# Side-chain substitutions in a minibinder to a Microbacterium GAF domain-containing protein

The target is a GAF domain-containing protein from Microbacterium.

Target sequence: MVELPVFRAPMRSRDDRIPAGSAVARALERGLCGLGGRLDTVPQSLRAAVARTAEAIGERAAQRLERFAAAPHGAFVWAKDAYDFLWLGRLTGDWHYDSNPGAWAVDLVHVRACTWSETPIPHDEAPPSVNATYARGGRNWQRIRDERAAPDTVRLWERFGVA

Starting minibinder sequence: DIHSLDFAQKLMSRIAKFYEKTGNSGYKSVFRLLKQILEKVVEHNPDKKDAKKLKEYHKKMLEKVAEAAIKRGYDAEEVWKKVEKALE

Folding the sequences together gives this model.
Amino acid sequence: MVELPVFRAPMRSRDDRIPAGSAVARALERGLCGLGGRLDTVPQSLRAAVARTAEAIGERAAQRLERFAAAPHGAFVWAKDAYDFLWLGRLTGDWHYDSNPGAWAVDLVHVRACTWSETPIPHDEAPPSVNATYARGGRNWQRIRDERAAPDTVRLWERFGVA
Amino acid sequence: DIHSLDFAQKLMSRIAKFYEKTGNSGYKSVFRLLKQILEKVVEHNPDKKDAKKLKEYHKKMLEKVAEAAIKRGYDAEEVWKKVEKALE
């Protein structure tokens, strides 16, 4: 395997009552990355979570949850916080459902451990495709497919990543 | 929560300490990040006492970054002029 994939992780809830950026703030504070999609009861497995998500929310949301969970360990993620700062992280754990009331409150319940950069990455140093994808907006976890994204992200992790 | 005084001070401190440790990004980019935090919190947090405390903390963090930049070889007069501008 030559390069690990790079994703954008907006962590934006479909519940408009949740302030923008609050899920990202929790993610940065606790070393997490994830998706929303709160479920009535704690699923006992990823398979159950995917099935319940398909039923309660929809097939596309369930597919997104599956792809998030299937991302390789060490994959890169880019998040944008409420200050409009970019953060670079690496997935370091498996999917789990976070049943903490704090996770429910910000709708960040499907999570993986994630090691975040020590500080934000200045916009003028971020890969152009990262800036472009966040300029287009949207709420979805997505792979950043531009061929420059992975090599540029690796170089940034060498400078800004946690030792 | 993200516009709280505590969160903002911790983020400013992390940014300043990272610059001290590494010198990554130029000090001017760091000044812009610190200013943006101040502006966002003042815009969204109505507590005037918190705003005053954060402005004082912002100044301390600018000075910390400035001293680190001078130690790394930047011209002291130019750096301190940029601090004054950032405090406007």

All structures and outcomes here are computed predictions, and none has been confirmed by experiment.

## N24V

As for N24V, the binder is predicted to bind more weakly than its parent, the starting design. Binder N24 lies in a loop and hydrogen-bonds to the backbone of target R159. Valine packs against R159 and forms a hydrogen bond through its own backbone, but its side chain cannot make one, which may explain the loss. Asparagine stays.

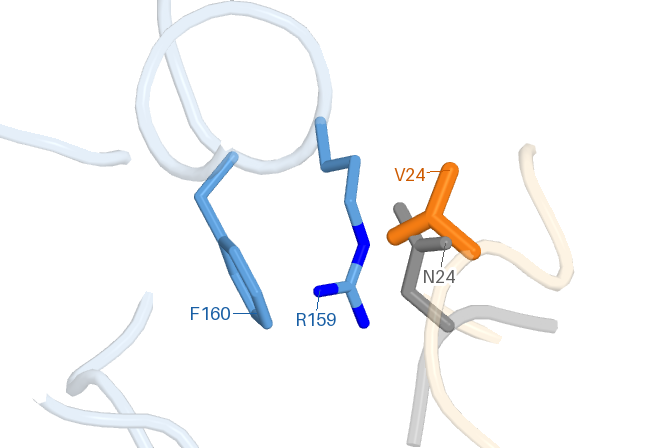
N24V beside target R159 and F160, with the old side chain in gray, the new one in orange and target residues in blue. Only one of the repeated predictions is pictured each time, with dashes for its possible hydrogen bonds; the text counts only contacts that most of the models share.

## S29D

In the S29D variant, predicted recognition of the target is poorer. Binder S29, in helix 2, only grazes target D124. Aspartate places a negative charge close to target E125, so repulsion from this acidic patch is the likely cause. Binder Q36 also loses its hydrogen bond to the backbone of target Y83. Serine is retained.

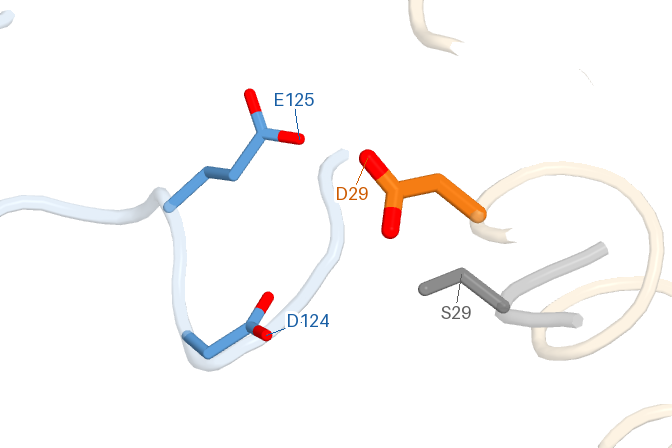
S29D with target D124 and E125.

## K21R

Predicted affinity for the K21R variant goes up. Binder K21, in helix 1, has no lasting contact with the target, whereas arginine forms a salt bridge with target E118. Both side chains are positive, so the gain probably comes from arginine's longer reach and its guanidinium group, which pairs well with a carboxylate. This variant becomes the parent.

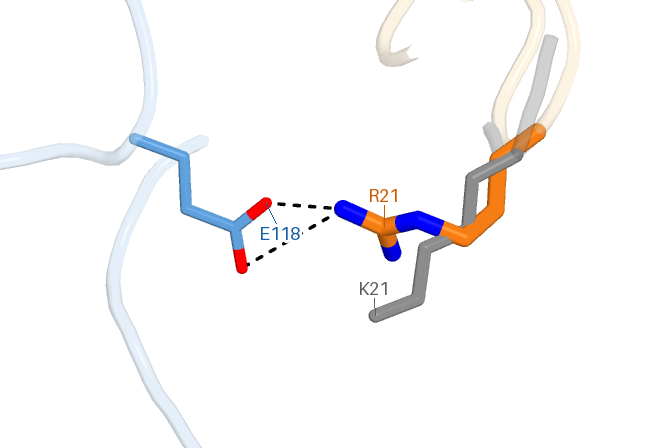
K21R with target E118.

## I15Q

With I15Q in place, predicted binding falls sharply. Binder I15, in helix 1, rests against target T119 and P120. The glutamine variant cannot be placed reliably on the target, so its contacts are unknown. Plausibly, a polar amide is costly to bury where isoleucine supplies a hydrocarbon surface. Isoleucine remains.

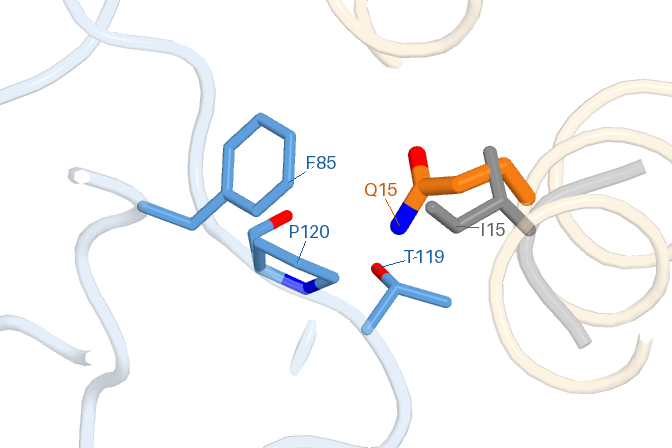
I15Q with target F85, T119 and P120.

## L33M

As for L33M, the binder ends up with stronger predicted binding. In helix 2, binder L33 touches target F85 and P122, while methionine touches only F85. Elsewhere, binder H3 gains contact with target Y83 and binder R14 with target W87, although binder S29 loses a hydrogen bond to target D124.

The local contacts do not explain the improvement; flexible, unbranched methionine may let the helices settle more favorably. The substitution is carried forward.

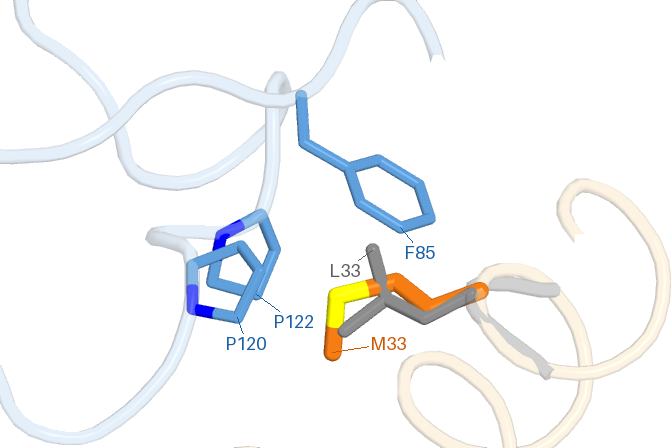
L33M with target F85, P120 and P122.

## H3F and I37V

In the variant combining H3F and I37V, modelled recognition is better. In the binder's N-terminal loop, histidine touches target Y83, and phenylalanine extends that contact to target A82. In helix 2, the smaller valine preserves isoleucine's contacts with target Y83 and F85. Binder R14 also gains packing against target E118, binder I15 reaches target F85, and binder N24 adds a hydrogen bond to target R159.

A larger nonpolar ring may suit the surface around Y83, but neither substitution can be credited separately. Both enter the parent.

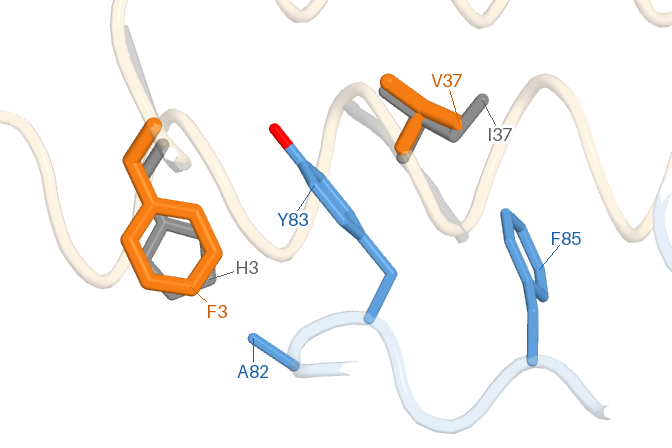
H3F and I37V with target A82, Y83 and F85.

## F3M

Predicted affinity for the F3M variant drops steeply. Binder F3 lies against target A82 and Y83, while methionine trades A82 for target F85. The neighboring binder I2 loses both its A82 contact and its backbone hydrogen bond to Y83, and binder L11 comes away from Y83. The rigid ring may hold the N-terminal loop in position in a way a flexible chain cannot. Phenylalanine is kept.

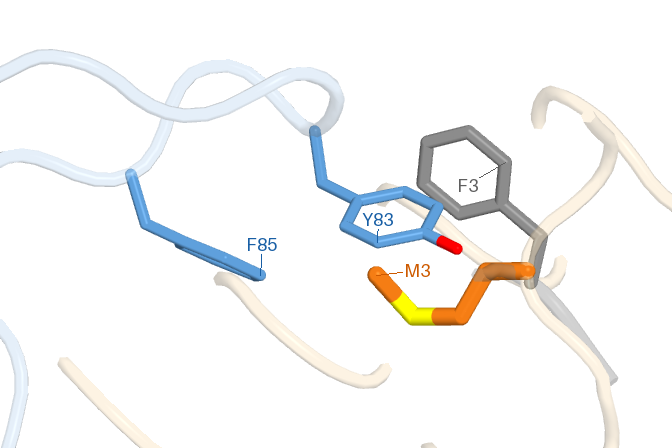
F3M with target Y83 and F85, the old binder superimposed on the new pose.

## L11V and V37A

With L11V and V37A in place, computed binding declines. Binder L11, in helix 1, spans target Y83, F85 and W87, but valine no longer reaches Y83. Alanine at binder position 37 still touches Y83 and F85. Shrinking both side chains probably leaves this aromatic surface less snugly covered, though the cost cannot be assigned to either one. The parent is unchanged.

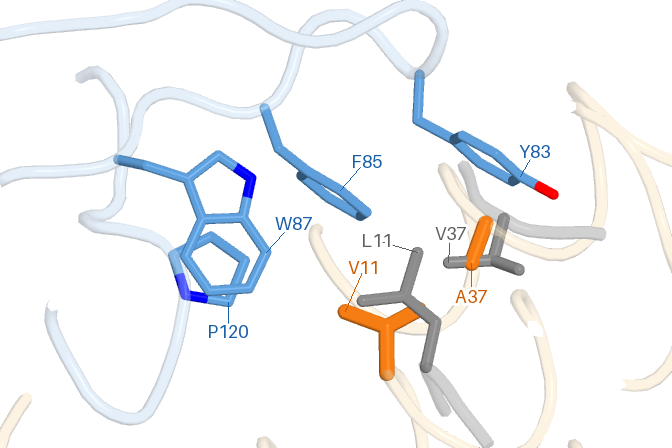
L11V and V37A with target Y83, F85, W87 and P120.

## F3L

As for F3L, the binder is expected to bind less well. Leucine keeps the contact that binder F3 makes with target Y83 but gives up target A82. Farther away, binder R14 loses its packing against target E118, and binder N24 loses a hydrogen bond to target R159. Since leucine and methionine both fall short, hydrophobicity alone seems insufficient here, and the broad, flat ring probably matters. F3 stays.

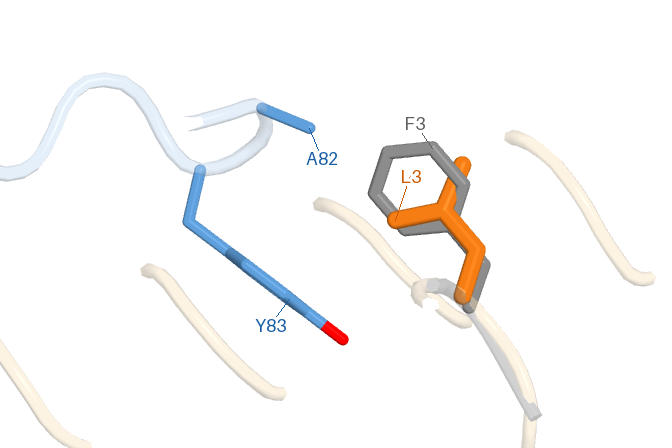
F3L with target A82 and Y83.

## Q36R

In the Q36R variant, predicted recognition is essentially intact. Binder Q36, in helix 2, hydrogen-bonds to the backbone of target Y83 and leans on target F85. Arginine does the same and adds a salt bridge with target D84. The new ion pair brings no clear benefit, perhaps because the cost of displacing water offsets the attraction. The parent keeps glutamine.

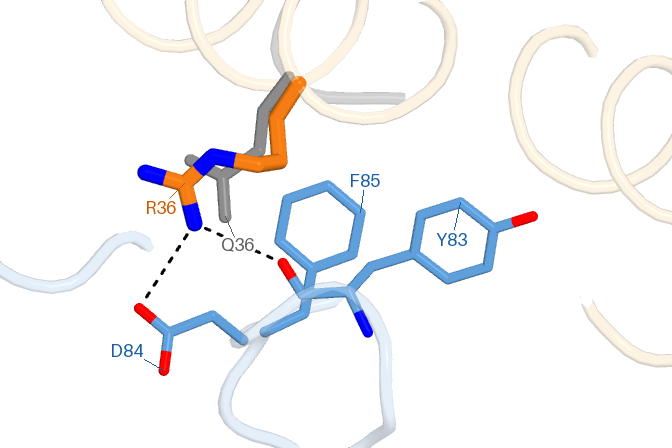
Q36R with target Y83, D84 and F85.

## S25K and M33A

Predicted affinity for the variant carrying S25K and M33A goes down. Binder loop residue S25 hydrogen-bonds to target E125; lysine instead packs against target P122 and E125 and forms salt bridges with target D124 and E125. Binder M33, which in the current parent covers target F85, P120 and P122, gives way to an alanine that reaches only F85. Binder R32 loses its salt bridge with D124, and binder N24 loses contact with target F160.

Lost packing may outweigh the new charge pairs, or lysine may disturb its neighbors. The two effects cannot be separated, and neither substitution is adopted.

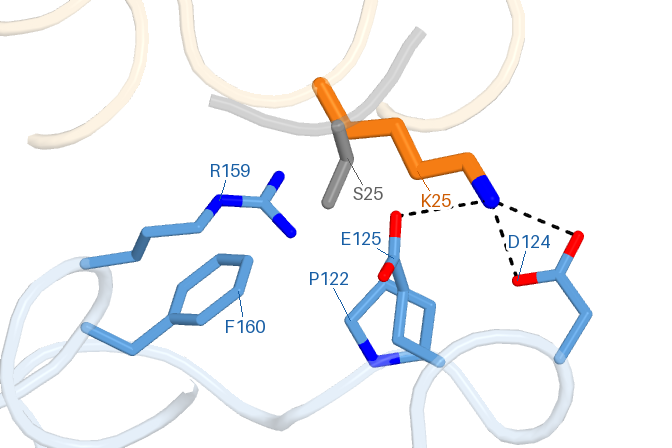
S25K with target P122, D124, E125, R159 and F160.

## R14Y

With R14Y in place, modelled binding falls markedly. Binder R14, in helix 1, lies against target W87 and E118 and hydrogen-bonds to the E118 backbone. Tyrosine makes no persistent contact, and binder N24 and S25 lose hydrogen bonds to target R159 and E125, respectively. Arginine's long stem and polar tip apparently combine packing with hydrogen bonding in a geometry the stiff ring cannot match. Arginine is retained.

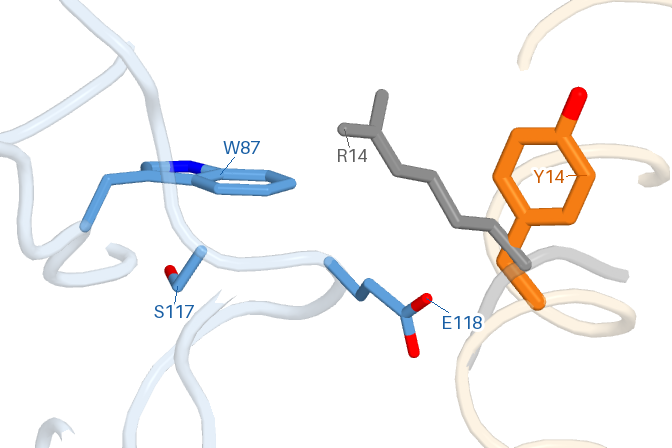
R14Y with target W87, S117 and E118.

## F7Y

As for F7Y, the binder is predicted to bind about as well as before. Binder F7, in helix 1, touches target Y83. Tyrosine preserves this contact and also reaches target A25, but its hydroxyl forms no hydrogen bond with the target. The extra contact appears to be worth little, and the parent keeps phenylalanine.

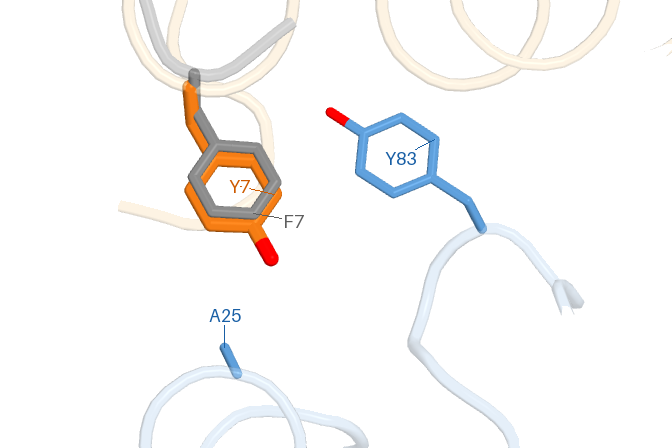
F7Y with target A25 and Y83.

## F18I and S29D

In the variant with F18I and S29D, computed recognition is weaker. Binder F18, in helix 1, contacts target E118, T119 and F160. Isoleucine keeps T119 but exchanges the others for target P120 and P122. Binder S29, now resting against P122, becomes an aspartate near the like-charged target D124. Binder N24 also loses its hydrogen bonding to target R159.

Repulsion is again plausible. Because S29D is already unfavorable alone in an earlier parent, the effect of removing the F18 ring remains uncertain. Neither substitution is kept.

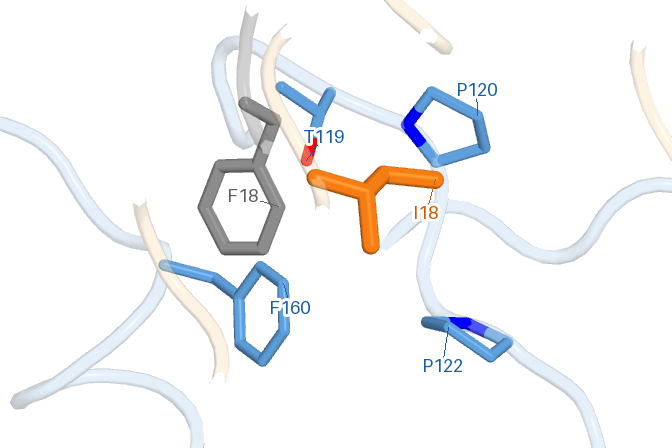
F18I with target T119, P120, P122 and F160, the old binder superimposed on the new pose.

## V37K

Predicted affinity for the V37K variant goes down substantially. Lysine still touches target Y83 and F85, as binder V37 does, but the neighboring packing suffers: binder L11 loses Y83, binder I15 loses F85, and binder R14 loses target W87. A long, charged side chain with no acidic partner probably disrupts this nonpolar cluster. Valine remains.

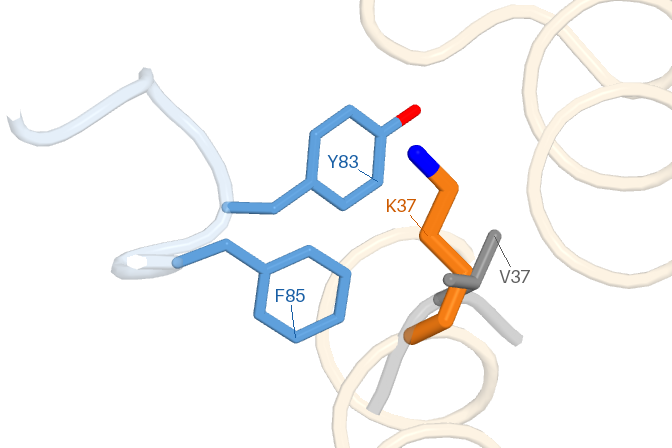
V37K with target Y83 and F85.

## F7K

With F7K in place, predicted binding stays roughly level. The contact between binder F7 and target Y83 disappears, and lysine finds no stable partner, while binder I2 gains a contact with target S22. Tolerance of both tyrosine and lysine suggests that position 7 is peripheral, even though it touches the same target residue as the sensitive position 3. The parent is unchanged.

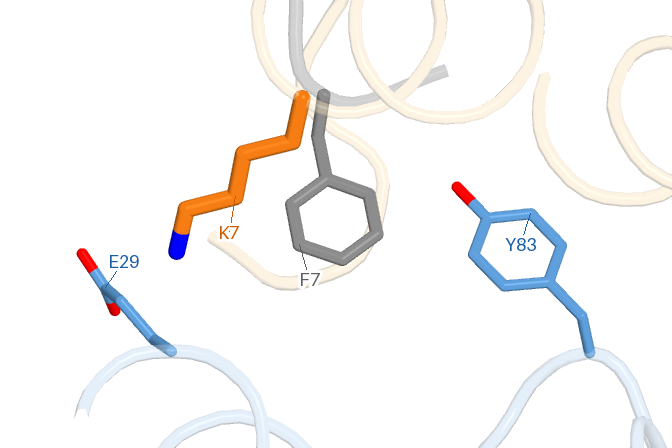
F7K with target E29 and Y83.

## The resulting design

The best design carries H3F, K21R, L33M and I37V. It is predicted to bind far better than the starting design, and its interface is modelled with confidence.

Final sequence: DIFSLDFAQKLMSRIAKFYERTGNSGYKSVFRMLKQVLEKVVEHNPDKKDAKKLKEYHKKMLEKVAEAAIKRGYDAEEVWKKVEKALE

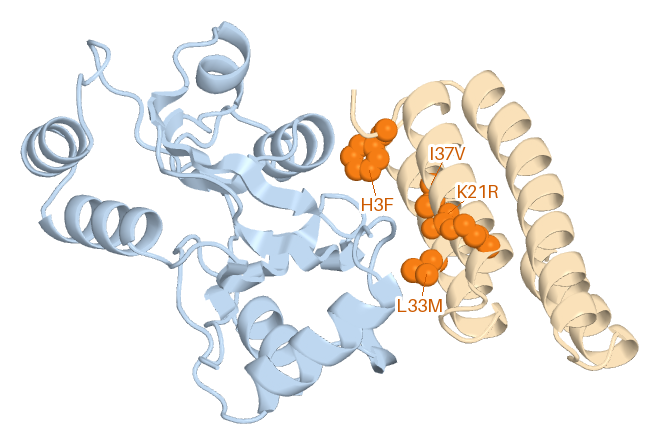
The whole final complex, with the target in pale blue, the binder in pale orange and side chains that differ from the start as orange spheres.

## What the target asks of a binder

The predictions favor close nonpolar packing over target A82, Y83, F85 and W87, continuing to P120 and P122. On the binder, this means phenylalanine at position 3, isoleucine at 15, methionine at 33 and a compact hydrophobic residue such as valine at 37. L11 and F18 also cover the target, although the support for them comes only from paired substitutions.

Among polar contacts, the predictions favor binder arginines at 14 and 21, engaging the backbone and the charge of target E118, respectively. They also favor asparagine at binder position 24, by target R159, and neutral serine at 29, beside target D124 and E125. Binder position 7 accepts varied chemistry, and 36 takes glutamine or arginine.

The changes to avoid in the binder, by these predictions, are glutamine at 15, lysine at 37, tyrosine at 14, aspartate at 29, valine at 24 and aliphatic replacements for the ring at 3. An added salt bridge does not guarantee a predicted gain, and it is best sought where the existing packing stays intact.